The target is a DUF4279 domain-containing protein from Gammaproteobacteria.

Target sequence: MTIKSRETPVNPDYPTCDECYANLMIYPKYIHPDEVSSLLQLEPTKKNIVGTKITSSSGRTREIKIAGWLLSSENYVNSKDIRDHLDWLLNKISKSSEGLKQLQNTDKVTMRIDCVWRSIAWHGGPTLWPEQMKIMSDLGLECSFDIYFVGEE

Starting minibinder sequence: MLDKYEGITLEEAVKKLAEELKEFRKEQPHPFPDEFEHNGEEYEAFVKYGPLPIELFVDGKVYEYNYN

Predicted structure:
Amino acid sequence: MTIKSRETPVNPDYPTCDECYANLMIYPKYIHPDEVSSLLQLEPTKKNIVGTKITSSSGRTREIKIAGWLLSSENYVNSKDIRDHLDWLLNKISKSSEGLKQLQNTDKVTMRIDCVWRSIAWHGGPTLWPEQMKIMSDLGLECSFDIYFVGEE
Amino acid sequence: MLDKYEGITLEEAVKKLAEELKEFRKEQPHPFPDEFEHNGEEYEAFVKYGPLPIELFVDGKVYEYNYN
Repeated sequence: MTIKSRETPVNPDYPTCDECYANLMIYPKYIHPDEVSSLLQLEPTKKNIVGTKITSSSGRTREIKIAGWLLSSENYVNSKDIRDHLDWLLNKISKSSEGLKQLQNTDKVTMRIDCVWRSIAWHGGPTLWPEQMKIMSDLGLECSFDIYFVGEE
Repeated sequence: MLDKYEGITLEEAVKKLAEELKEFRKEQPHPFPDEFEHNGEEYEAFVKYGPLPIELFVDGKVYEYNYN
């Protein structure tokens, strides 16, 4: 009897998922986010620049202390299957392996793939295939899951 | 400008930082690292705005505080 690990086909209407997306998050403490963009030959969907002031609704201000470079599949991939989001993201970053390695060898730079997964039920969770896991492993990227359960059974 | 806390416990310092950060949820909603100083030592805090609590990951521990 043979068990196939990929018996779960990709489904853009993945059961129990309300919304999901995948992010590459880079916190390049001593490196300006635009330099990250140059090293990776990629533009982020959001960046944080050290010294930028943010202002709350009550008028209080705070400065950004640690730079951020984020590339998100949110609003670019219309699917409730995290594998579609990861494939999009990993396809974009797979050609940047040299730049990623340089950043990973740089003091005080941290990075990861972060998957946001929102359930419509009290249970659920994403499915990954070996191909996504292999690419993340080859790129030296930690993958975390930020999973939210908001439904009644 | 670095947040500085002296003469209190690390847990109390993290709680004070969390109270400050609650004000900025809309402006910086994605997870992010932040810094503070406690009794002369620098610490990093990784901040997540969860649906019910703000979460701060500091020095291998997780601190959670409900929004009010």

All structures are computed models, and all effects on binding are predicted from them rather than measured.

Trial 1 introduces G50I into the starting binder, the initial baseline, and is predicted to impair binding severely. G50 lies in a loop and makes no consistent contact with the target, yet with isoleucine there the binder cannot be placed reliably. The contacts do not explain this; the loop may need the small size or backbone freedom of glycine.

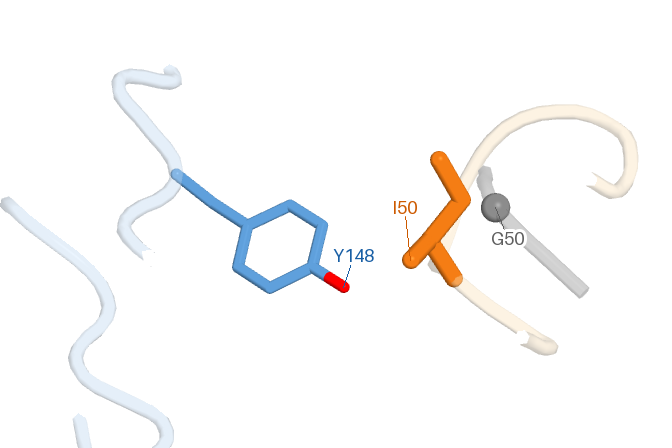
G50I near target Y148, with the old side chain in gray, the new one in orange and target residues in blue. Here and below, any dashes link polar atoms that lie close in one sampled model; a bond that most other predictions lack is treated as absent in the text.

Trial 2, D3R/F24K, is computed to be strongly unfavorable. In the baseline, loop residue D3 forms salt bridges with target R62 and K65, while F24 in helix 1 rests against target I54, T55, S56, R60, T61 and R62. The variant has no well-defined binding mode. Both substitutions bring positive charge to a basic surface, so repulsion is plausible, but this trial cannot apportion the loss.

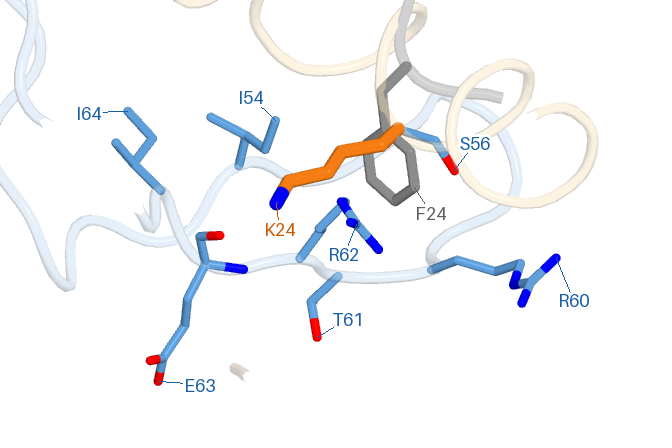
F24K overlaid on the baseline pose, with target I54, S56 and R60 through I64.

In trial 3, F24I is expected to hurt greatly. Isoleucine keeps this helix position hydrophobic, but the modelled complex becomes uncertain. Hydrophobicity alone therefore seems insufficient: a flat ring probably spans the target's I54–S56 and R60–R62 segments in a way that a shorter, branched side chain cannot.

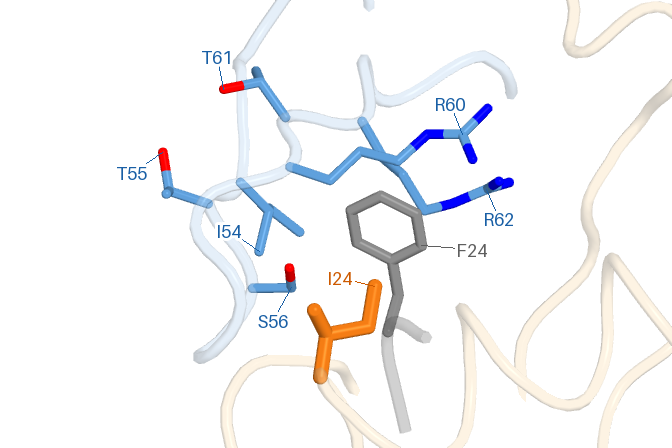
F24I with target I54 through S56 and R60 through R62.

Trial 4 tests M1W/D3W, which is predicted to impair binding substantially. In the binder's N-terminal loop, M1 only grazes target E63 and K65, whereas D3 pairs with target R62 and K65. With two tryptophans, no dependable pose emerges. Loss of the acidic group, the added bulk or both could be responsible.

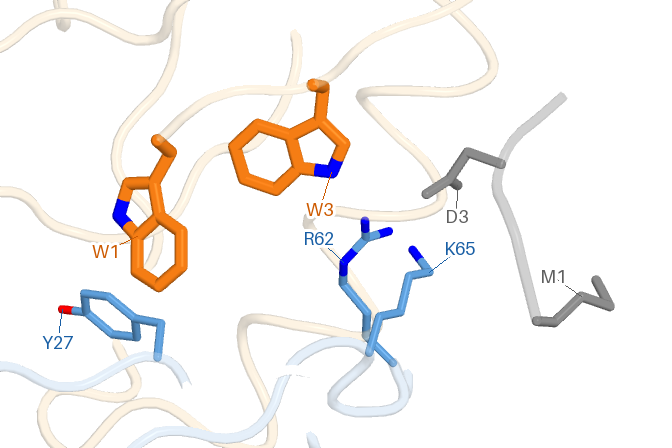
M1W/D3W overlaid on the baseline pose, with target Y27, R62 and K65.

E27S, in trial 5, is computed to be unfavorable. E27 in helix 1 lies along target I54, T55 and S56. Serine still touches I54, and it forms hydrogen bonds to the T55 backbone and, through its own backbone, to target K46. Elsewhere, however, binder D3 and E35 lose their salt bridges to target K65 and K29, and binder P31 loses its backbone hydrogen bond to target Y27. The shorter side chain may let the binder shift, gaining local bonds at the expense of distant ones.

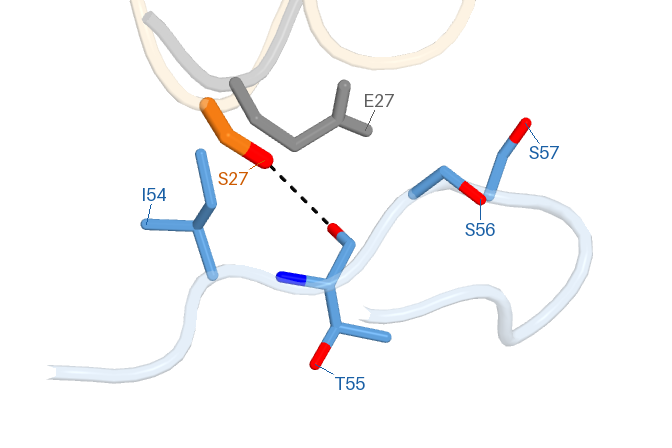
E27S with target I54, T55, S56 and S57.

Trial 6 makes the substitutions F24P/E35L and is expected to hurt severely. In the baseline, F24 supplies broad aromatic packing, and E35 in strand 1 pairs with target K29 and touches target I66. The variant cannot be positioned with confidence. Proline removes the aromatic ring and may distort helix 1, while leucine cannot form a salt bridge; their effects are not separated here.

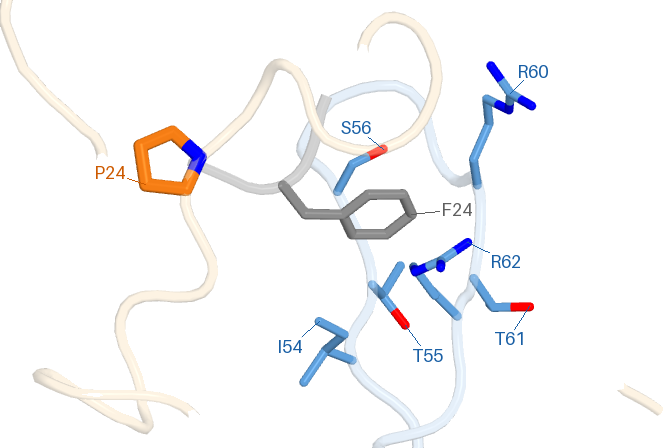
F24P overlaid on the baseline pose, with target I54 through S56 and R60 through R62.

For trial 7, F24E/E35Q is computed to be highly unfavorable. No reliable complex is obtained, so the new contacts are unknown. Glutamate might seem suited to target R60 and R62, but the phenylalanine it replaces packs against those arginines, and a complementary charge may be a poor exchange for that surface. The simultaneous loss of charge at binder position 35 limits this inference.

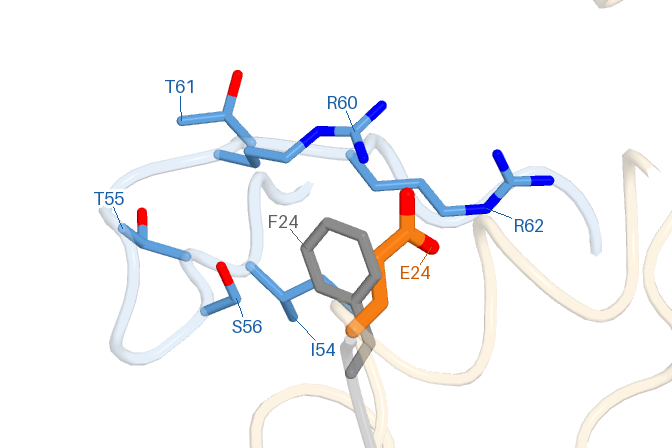
F24E overlaid on the baseline pose, with target I54 through S56 and R60 through R62.

Trial 8, E23D/E27F, is predicted to impair binding. In helix 1, E23 contacts target S56 and R60 and hydrogen-bonds to S58. Aspartate retains the S58 bond and adds a salt bridge to R60 and a backbone-to-backbone hydrogen bond with target S57. Binder F27, however, keeps only I54 of the glutamate's target partners, and binder K48 loses its salt bridge to target D146. These losses appear to outweigh the new polar contacts, although neither substitution is isolated.

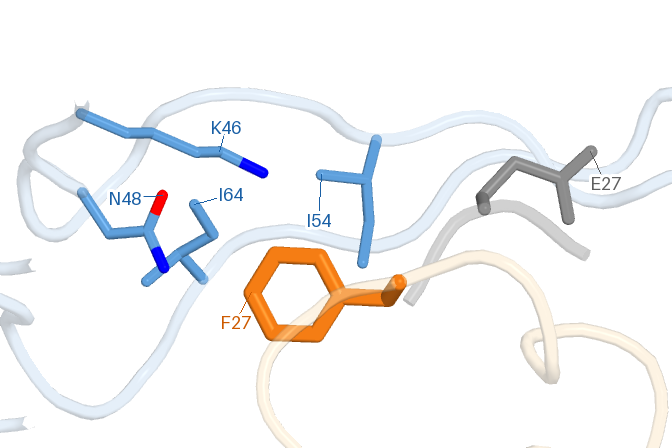
E27F with target K46, N48, I54 and I64, the baseline binder overlaid on the new pose.

In trial 9, D34G/F46V is expected to hurt. D34 in strand 1 forms salt bridges with target R62 and K65, and F46 in strand 2 leans on target Y27. The variant's placement is uncertain. Glycine removes the carboxylate and may loosen the strand, and valine may be too short to reach the tyrosine; either could account for the result.

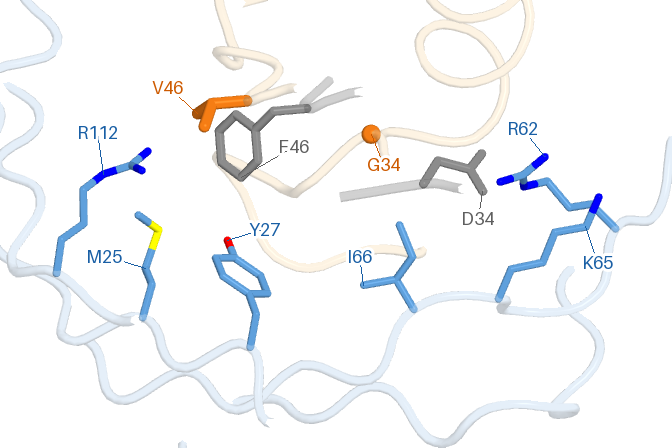
D34G/F46V with target M25, Y27, R62, K65, I66 and R112.

Trial 10 introduces E27Y/D34F and is computed to be strongly unfavorable. Aromatic rings replace the helix glutamate lying along target I54–S56 and the strand aspartate paired with target R62 and K65, and no clear binding mode remains. Removing two acidic groups beside a basic region plausibly weakens charge complementarity, and the rings may also fit poorly.

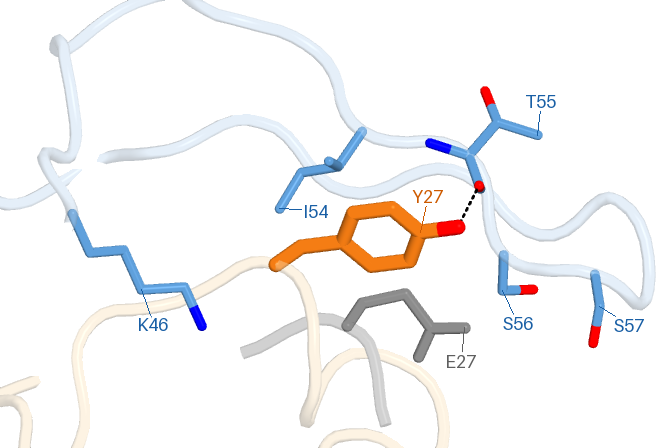
E27Y with target K46 and I54 through S57.

F24K alone, in trial 11, is predicted to impair binding severely. The ring's packing against both target segments gives way to an uncertain pose, so this substitution suffices for a large predicted loss without the D3R of trial 2. Since isoleucine, proline, glutamate and lysine variants all fare poorly, loss of the ring is the simplest shared explanation. The starting design remains the baseline.

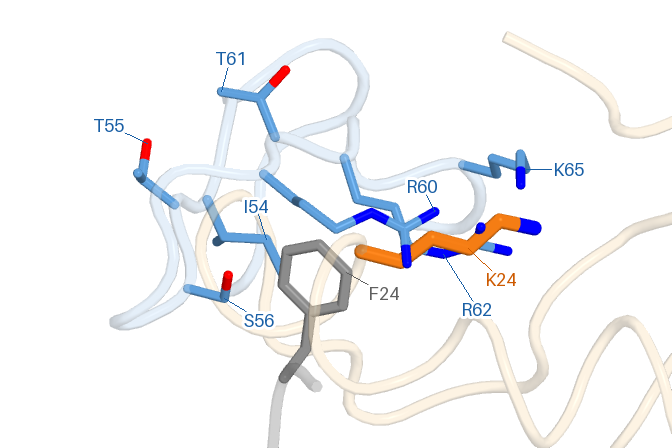
F24K overlaid on the baseline pose, with target I54 through S56, R60 through R62, and K65.

Trial 12 tests E23Y/E35Q, which is predicted to improve binding. Y23 gives up the glutamate's contacts with target S56 and S58 but stays against R60, where an aromatic ring could suit the flat, cationic guanidinium group. Q35 loses the salt bridge to target K29 and lies against target K65 and I66, while binder M1 gains a backbone hydrogen bond to target E63. Neither substitution can be credited alone, but the E35 salt bridge appears dispensable, which points to F24E as the likelier liability in trial 7. This variant becomes the baseline.

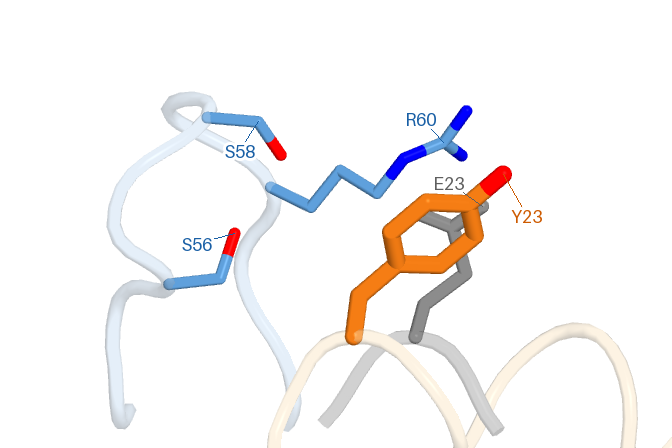
E23Y with target S56, S58 and R60.

In trial 13, P31V is computed to be unfavorable. Loop residue P31 touches target M25 and makes a backbone hydrogen bond to target Y27; valine keeps only the M25 contact. Binder H30 leaves target L70 and hydrogen-bonds to target D146 and Y148, and the backbone of binder E27 bonds to target K46. These additions do not compensate, suggesting that proline's rigidity holds the loop in a more useful shape. P31 is retained.

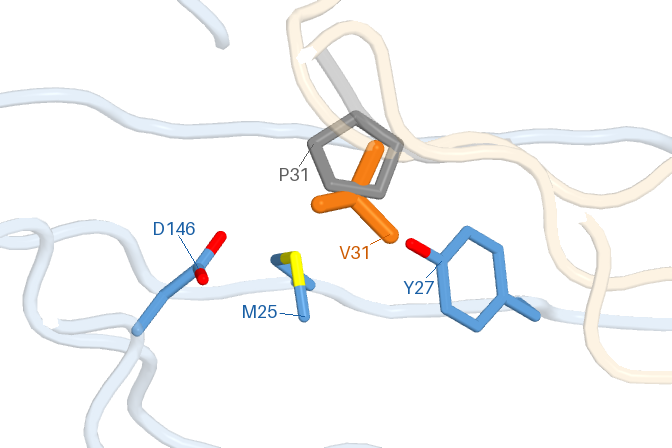
P31V with target M25, Y27 and D146.

Trial 14, P33K, is expected to help. Lysine at this strand 1 position preserves the proline's packing against target Y27 and I66 and adds a hydrogen bond to target T110, although binder M1 loses its bond to target E63. The likely advantage is reach: the lysine's methylene groups supply nonpolar contact while its amine extends to a polar partner. P33K joins E23Y/E35Q in the baseline.

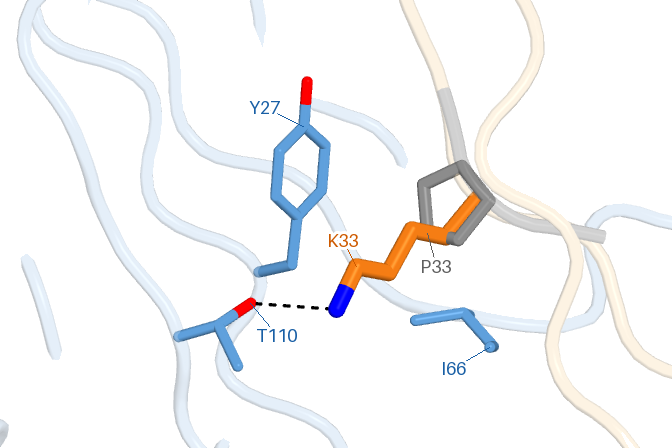
P33K with target Y27, I66 and T110.

Q35F/E44P, in trial 15, is predicted to impair binding greatly. F35 touches target I66, as the glutamine does, but proline at position 44 in strand 2 abandons both the salt bridge to target K29 and the contact with I66. Elsewhere, binder P29 gains contact with target N48 and binder H30 loses target L70. Proline lacks a backbone amide hydrogen and may disrupt the binder's sheet, though a cost from Q35F cannot be excluded. Neither substitution is kept.

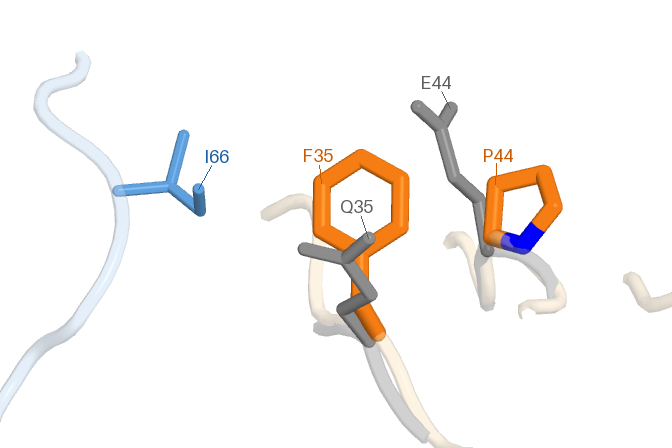
Q35F/E44P with target I66, the baseline binder overlaid on the new pose.

Trial 16 introduces E41K/E42V and is computed to be favorable. Neither strand 2 position contacts the target consistently, before or after. Elsewhere, binder Q28 and the P29 backbone gain hydrogen bonds to target N48, against which P29 also packs. Binder H30, E44 and P51 lose their respective interactions with target L70, K29 and Y148. Direct contacts do not explain the gain, which may reflect a change in the binder's conformation or overall charge. Both substitutions are carried forward.

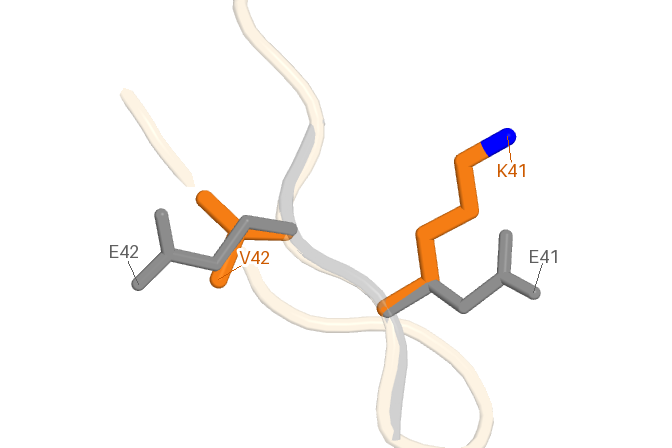
E41K/E42V, the baseline binder overlaid on the new pose, with no target residue close enough to be drawn.

The best design overall is that of trial 16, which carries E23Y/P33K/E35Q/E41K/E42V. It has a confidently modelled interface and is predicted to bind far better than the starting design.

Final sequence: MLDKYEGITLEEAVKKLAEELKYFRKEQPHPFKDQFEHNGKVYEAFVKYGPLPIELFVDGKVYEYNYN

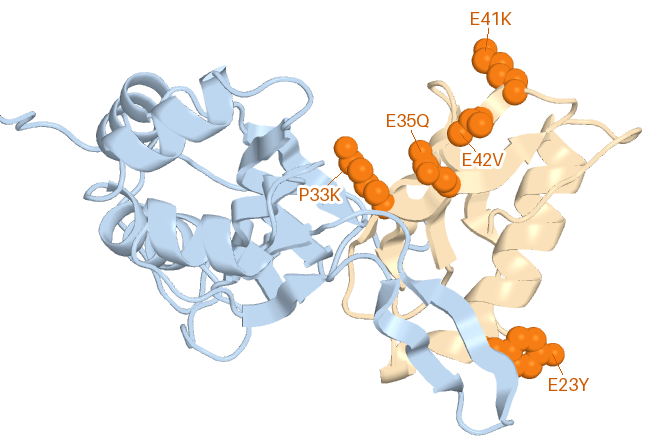
The final complex, with the target in pale blue, the binder in pale orange and the side chains that differ from the start as orange spheres.

For this target, the predictions most clearly favor phenylalanine at binder position 24, spanning target I54–S56 and R60–R62. Around it they favor keeping acidic side chains facing the basic surface: in the final model, binder D3 pairs with target R62, E20 with R60, and D34 with R62 and K65. Glutamate is preferred at binder position 27, along target T55 and S56. Tyrosine at 23, against target R60, and glutamine at 35, against target I66, are supported as a pair, as are the noncontacting binder residues K41 and V42.

Around target Y27, the predictions favor proline at binder position 31 and lysine at 33, whose long side chain also reaches target T110. The best design also retains aromatic F46 against target M25 and Y27, and basic K48 against target D114 and D146, although F46 is never varied alone and K48 is not varied at all. The predictions argue against replacing binder F24, shortening E27 to serine, or putting branched side chains at P31 or G50. Less directly, since the evidence comes from paired substitutions, they discourage removing the acids at positions 3 and 34 or introducing proline into helix 1 or strand 2.